# Shaping a Minibinder Against a Baseplate J/gp47 Family Protein

The target is a baseplate J/gp47 family protein from Gammaproteobacteria. All structures and binding outcomes described here are computed predictions, not laboratory measurements.

Target sequence: VPELLESDDSLRERARMAWEGLSTAGPGNSDIVRAGAADGGVGDGSAVSPSPAVVVVTVQAAQGNGSAPTDLLAIVDAYLNDADRRPVADRLTVQSAQVLEYRVDATLYLATIGPESEPILDAARARLTAYVHQRRRLGMEVSESAVHAALHVEGVRKVTLSNWSDIAATPAQAPYCTGITLTLGDE

Starting binder sequence: GSILINIKEDEDDPDRVEMSMLAEKIDKDGEEVEKELEASVPKKDRLMMLAEMLRIGMEFLNSN

The predicted pose of the binder on its target:
Amino acid sequence: VPELLESDDSLRERARMAWEGLSTAGPGNSDIVRAGAADGGVGDGSAVSPSPAVVVVTVQAAQGNGSAPTDLLAIVDAYLNDADRRPVADRLTVQSAQVLEYRVDATLYLATIGPESEPILDAARARLTAYVHQRRRLGMEVSESAVHAALHVEGVRKVTLSNWSDIAATPAQAPYCTGITLTLGDE
Amino acid sequence: GSILINIKEDEDDPDRVEMSMLAEKIDKDGEEVEKELEASVPKKDRLMMLAEMLRIGMEFLNSN
């Protein structure tokens, strides 16, 4: 287990101090706080620092395919560049996640075909659905081997994927699965 | 280096979120080092916590 450099309590104290500074800055801060509390807010965030004085922040929206709309980006920008807060960097820019859309089109070959075929397909679909949902975050990988592992539930003998290329998202990118098609193979 | 911050709704309390940060870099000796943070905060504070986690993560990335 890697050593934690800062405890949860220390983080909460630092967050509380930053929040209190925003509150004591007067009524102007209420616009930022209210906008920040709106539905459809931030689902994920990342940052890359190309130099010590510069940071590029990427925002993935919690809703939709993860692309962050302009008004969400403005809210995050105002929070991070607020003059009443300790600056994150001399130059900070905020951008939307780039969405890497993909499909999973797979053929499943079962050990035996019979009345149990449908429950096996349902189990494979459920497990794959959970897997692709977990990978809807910045910087995530969706690899052929992981997709195979997800689909290889009890009763599955072999899986083949059609038109598959691994997804290797950068911190500025997030995978988004647009569809799953599972077909029962005949041999 | 990089910083990834995940925000997940609390299953038991719809007014709270679970947030985590993972900051990773290669130090001057070529070793991979990381810093992790986890926090449960009120949902209304998620942008403030995002900003603070980014500040902590950037301090880590710029250390050494």

## Helix 1 and strand 1 meet the target

The first mutant combines E52M + M58I, both in the binder's helix 1. It is predicted to bind far better than the starting design and becomes the incumbent. E52 had formed a salt bridge with the target's R14; M52 gives that up and makes only slight contact with L22. At the other position, M58 had packed against S49, V55 and V88, and I58 keeps the two valines. The binder also shifts in its predicted pose, and its L47 now reaches the target's L72 and I75. Trading a charged side chain for a greasy one may suit this largely nonpolar surface, but the two substitutions were made together and the gain cannot be divided between them.

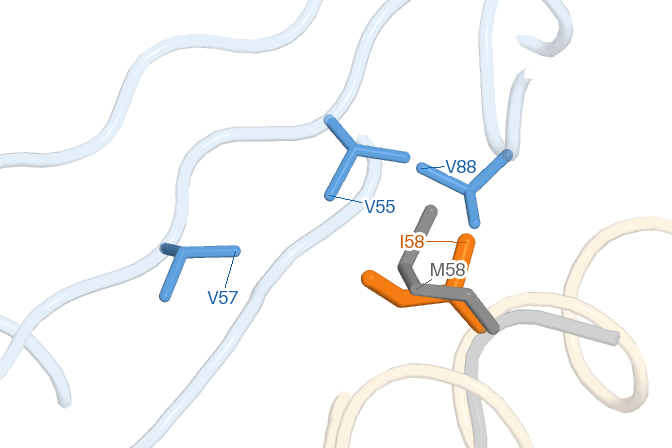
M58I beside the target's V55, V57 and V88, with the old side chain in gray, the new one in orange and the target's residues in blue. The close-ups each come from a single predicted structure, whose polar contacts are dashed; only those that persist from model to model count as bonds in the text.

The next mutant carries L4F, in strand 1, and E59L, near the end of helix 1. This pair, too, is predicted to bind better than the incumbent, and it is carried forward. L4 had only grazed the target, whereas F4 packs against S46, L138, G139 and P171. Position 59 has no steady target contact either before or after. The larger side chain at position 4 probably fills space that leucine left open, though a contribution from E59L cannot be excluded.

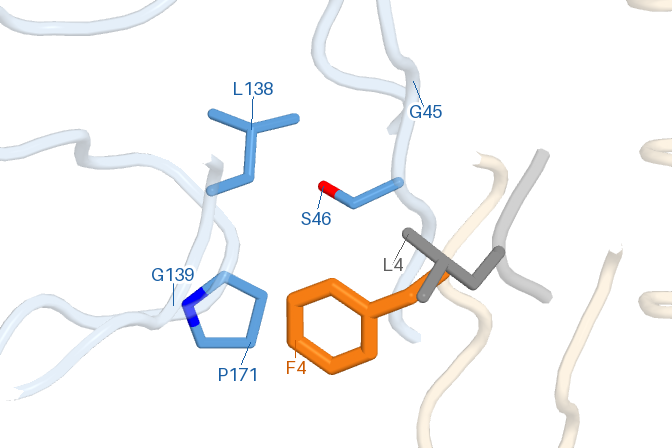
L4F with the target's G45, S46, L138, G139 and P171.

L50F changes a single residue in the first half of helix 1. The mutant is predicted to bind better, so it replaces the incumbent. L50 had made only light contact around V42, G43 and G45 of the target; F50 packs against V42, D44, G45 and V76. Here the substitution stands alone, so the improvement belongs to it. The likely reason is size: the bulkier ring covers more of the target than leucine did.

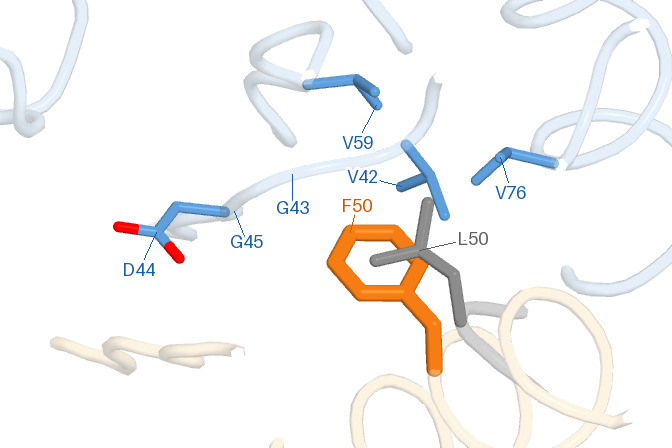
L50F with the target's V42, G43, D44, G45, V59 and V76.

## The helix face near R85, W19 and Y79

R55Q replaces a long, charged side chain in helix 1 with a shorter, neutral one. The mutant is predicted to bind worse, and the incumbent stays. R55 had packed against the target's R85 and V88, while its side chain hydrogen-bonded to the backbone of R86. Q55 bonds to the backbone of R85 instead and packs against P87. Elsewhere, the binder's R46 loses its contacts with V42. A polar group is still present at position 55, so the shorter reach of glutamine is the more plausible weakness.

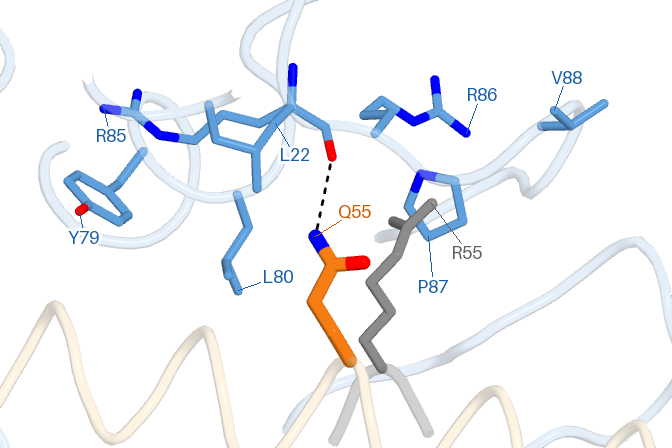
R55Q with the target's L22, Y79, L80, R85, R86, P87 and V88.

M48R puts a positive charge on the helix face that looks toward W19. The prediction barely moves: this mutant binds about as well as the incumbent, which is kept. M48 had packed against the target's R16 and W19; R48 packs against Y79 instead, in a slightly shifted pose. Arginine has a long carbon chain before its charge, which may let it replace one packing contact with another.

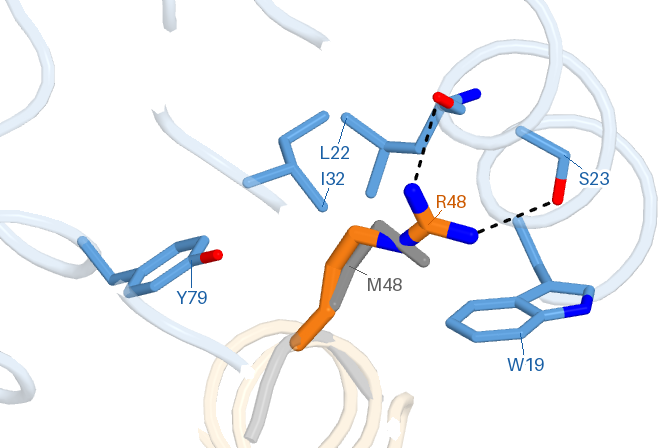
M48R with the target's W19, L22, S23, I32 and Y79.

A51M lengthens a small side chain in the middle of helix 1. The mutant is predicted to bind better than the incumbent and takes its place. A51 had touched only Y79 of the target, while M51 packs against I75, V76 and Y79. Some neighboring contacts are lost, including that of the binder's F50 with V76, but D45 and M49 now meet W19. The longer nonpolar side chain probably pays for itself by covering more of the target's hydrophobic surface.

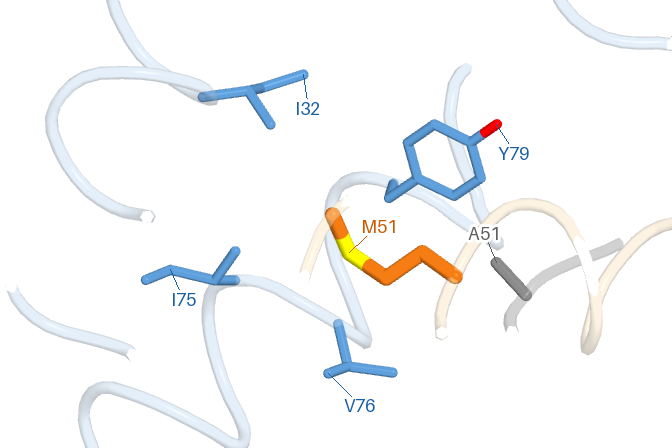
A51M with the target's I32, I75, V76 and Y79.

## Around L80 and W19

L54F + N62Q alters two positions in the second half of helix 1. Together they leave predicted binding about level with the incumbent, and neither is adopted. L54 had packed against the target's V57 and L80; F54 keeps both and adds G45, S46 and A47. N62 had used its side chain to hydrogen-bond to the backbone of V88, a bond that Q62 loses. The wider packing and the lost bond may offset each other, but the pair cannot show whether they do.

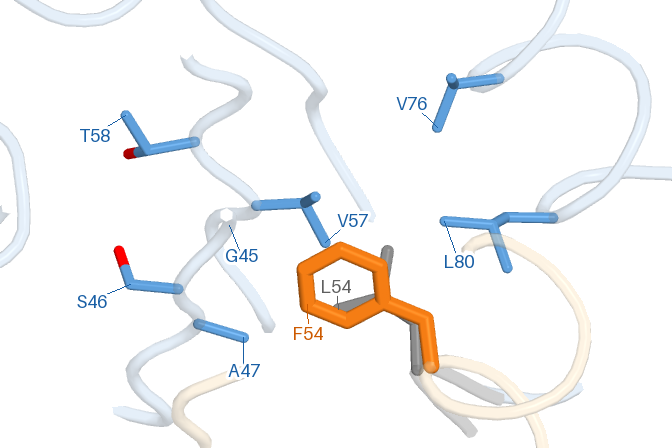
L54F with the target's G45, S46, A47, V57, T58, V76 and L80.

M49A trims a helix 1 side chain down to a methyl group. Its predicted binding is about the same as the incumbent's, and the incumbent remains. Both M49 and A49 pack against the target's W19. The binder's M48 loses L22, while its E18 gains a salt bridge with R16. Since the W19 contact survives the cut, the extra length of methionine seems to add little here.

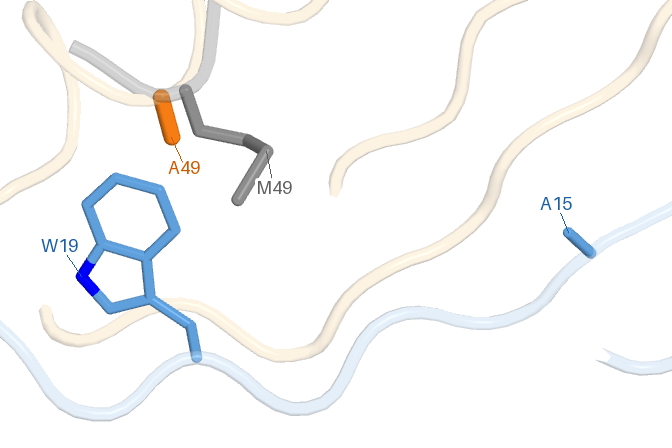
M49A with the target's A15 and W19.

M49Y tests the same position with a large aromatic side chain. Again there is no real change in predicted binding, and M49 stays in the incumbent. Y49 still packs against W19 and, as with alanine, M48 loses L22. Small, flexible and aromatic side chains all hold the same contact, which suggests that this position tolerates a broad range of sizes.

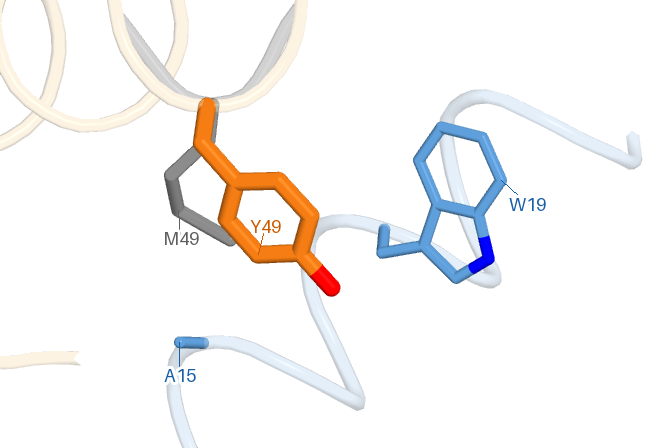
M49Y with the target's A15 and W19.

## Strand 1, helix 1 and the V42 to D44 stretch

R46Y + L54T changes one residue near the start of helix 1 and another farther along it. The mutant is predicted to bind far worse, so the incumbent is unchanged. Y46 still packs against the target's V42 and even gains a side-chain hydrogen bond to its backbone. T54 holds L80 but loses V57. The pose shifts, and the binder's N6 no longer packs against D44. Threonine's smaller, more polar side chain may be a poor match for this nonpolar spot, but the combination does not isolate the cause.

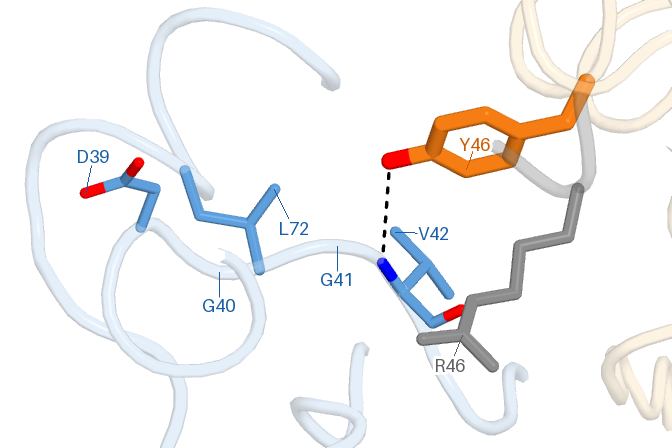
R46Y with the target's D39, G40, G41, V42 and L72.

I7V + F50Y makes two modest-looking changes, one in strand 1 and one in helix 1. Predicted binding nonetheless falls far below the incumbent's, and both are dropped. V7 still packs against the target's G43. Y50 keeps V42, G45 and V59, and trades D44 for V76. Nearby, the binder's N6 loses both its hydrogen bond to D44 and its packing there. The added hydroxyl of tyrosine may sit badly among nonpolar neighbors, but I7V could be equally responsible.

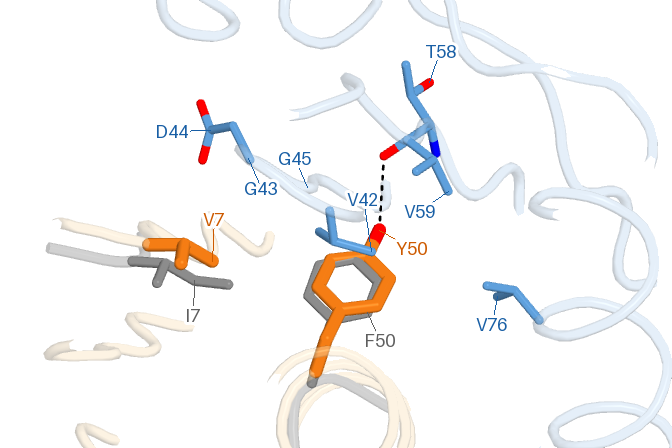
I7V + F50Y with the target's V42, G43, D44, G45, T58, V59 and V76.

R55K returns to the position near R85, this time keeping the positive charge. The mutant is predicted to bind about as well as the incumbent, which is retained. R55 had packed against the target's Y79 and R85; K55 packs against W19, Y79 and V88, although three other binder residues lose contacts with W19 or L22. Lysine is long, as arginine is, and that shared reach may explain why it is tolerated where glutamine was not.

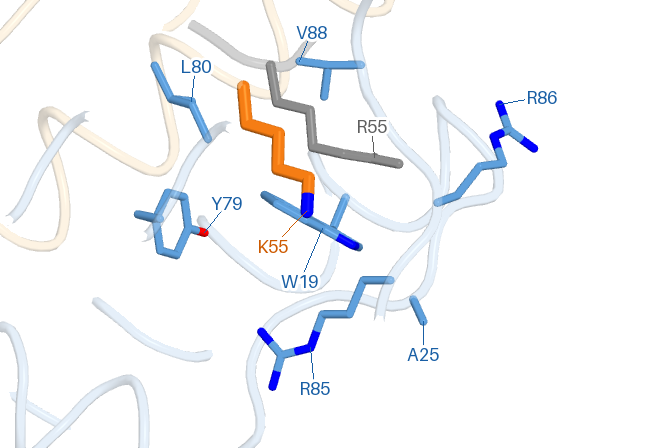
R55K with the target's W19, A25, Y79, L80, R85, R86 and V88.

F4M exchanges the strand 1 aromatic for a flexible nonpolar side chain. The predicted result is about the same, and F4 stays. M4 keeps the target's S46 and L138 but gives up P171. A sizeable nonpolar side chain seems to be enough here, with no strict need for a ring.

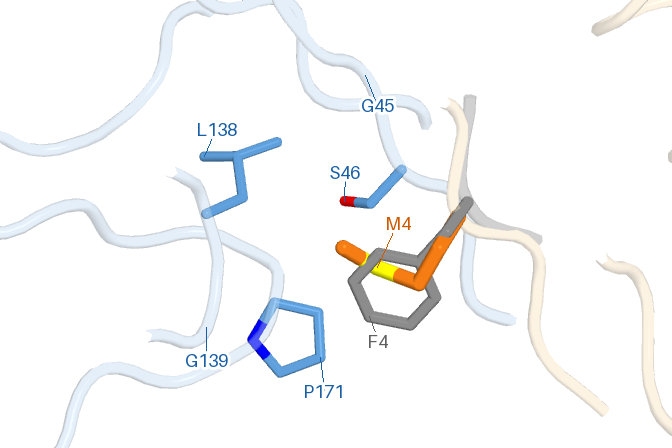
F4M with the target's G45, S46, L138, G139 and P171.

## The two ends of helix 1

F60V shortens a side chain near the end of helix 1. The mutant is predicted to bind far worse, and the incumbent holds. No reliable placement on the target emerges from the model, so there are no new contacts to compare. F60 had only brushed the target's L4, and so slight a contact does not explain so large a loss.

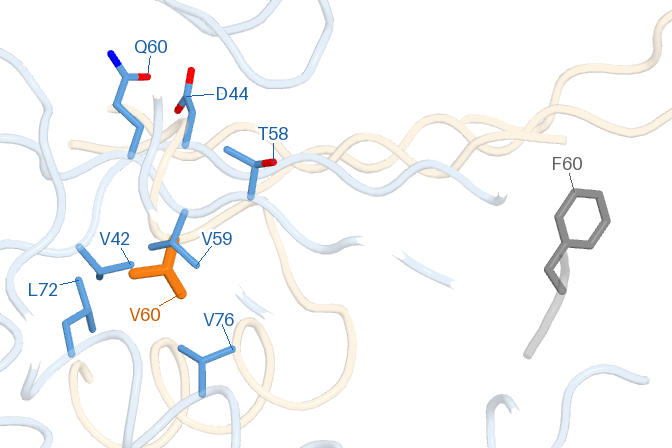
F60V with the target's V42, D44, T58, V59, Q60, L72 and V76.

L59W + F60G enlarges one residue and removes the neighboring side chain altogether. This mutant also is predicted to bind far worse and is not carried forward. L59 had packed against the target's V88, but the model again gives no dependable arrangement of the complex. Losing F60 is common to this mutant and the previous one, yet the role of W59 remains untested on its own.

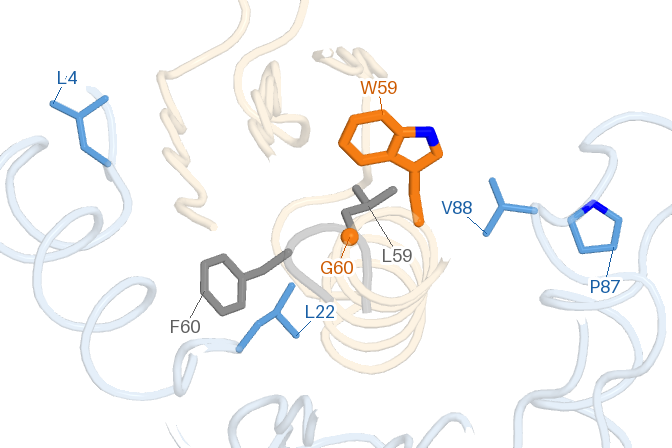
L59W + F60G with the target's L4, L22, P87 and V88.

L47Y brings a bulky, partly polar ring to the start of helix 1. It is predicted to bind worse than the incumbent, which stays in place. L47 had packed against the target's D39, V42, L72 and I75, with its backbone hydrogen-bonded to D39. Y47 keeps V42 and I75, adds I32 and V33, and loses the rest. The pose shifts as well, costing contacts with W19. Tyrosine is probably too large to settle where leucine fits.

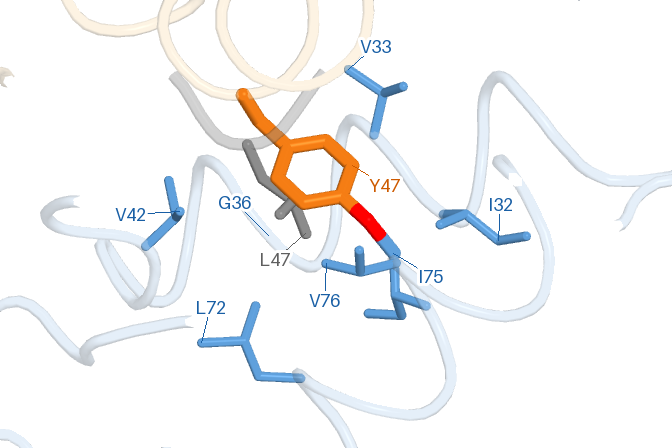
L47Y with the target's I32, V33, G36, V42, L72, I75 and V76.

L59Y places an aromatic side chain with a hydroxyl near the helix end. Predicted binding stays about the same, and L59 is kept. Y59 retains V88, packs against the target's R86 and forms a side-chain hydrogen bond to that residue's backbone. Three contacts with W19 or L22 disappear elsewhere, which may cancel the local gain.

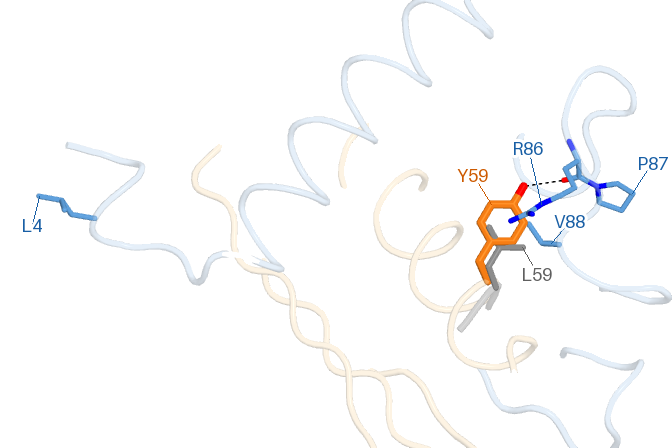
L59Y with the target's L4, R86, P87 and V88.

The best design overall is therefore the A51M mutant, which carries L4F + L50F + A51M + E52M + M58I + E59L. It is predicted to bind far better than the starting design.

Final binder sequence: GSIFINIKEDEDDPDRVEMSMLAEKIDKDGEEVEKELEASVPKKDRLMMFMMMLRIGILFLNSN

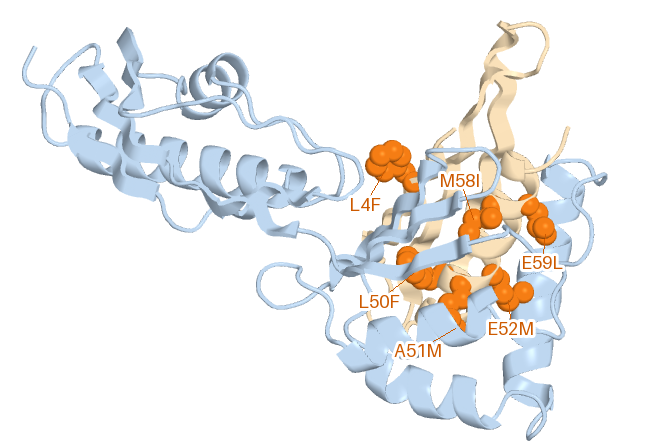
The whole final complex, with the target in pale blue, the binder in pale orange and the side chains that differ from the start as orange spheres.

## What this target wants from a binder

The predictions favor a helix that lays nonpolar side chains across the target's hydrophobic surface, supported by strand 1. The clearest lessons come from positions 50 and 51, where single substitutions improved the prediction: phenylalanine at 50 to cover V42, D44 and G45, and methionine at 51 to reach I75, V76 and Y79. Leucine suits position 47, and tyrosine is best avoided there. Position 4 accepts either phenylalanine or methionine beside S46 and L138.

Position 55 favors a long, positively charged side chain, arginine or lysine, over glutamine. Positions 48 and 49 are more forgiving, as is position 59, where leucine and tyrosine score alike in prediction. F60 should be kept: replacing it with valine alone is predicted to be very costly, even though its few contacts do not show why.

Other advice carries more doubt, because the substitutions came in pairs. Methionine at 52 and isoleucine at 58 work well together, but their separate shares are unknown. Threonine at 54, tyrosine at 46 or 50, and valine at 7 appear only in pairs predicted to bind far worse, so they call for caution rather than a firm ban.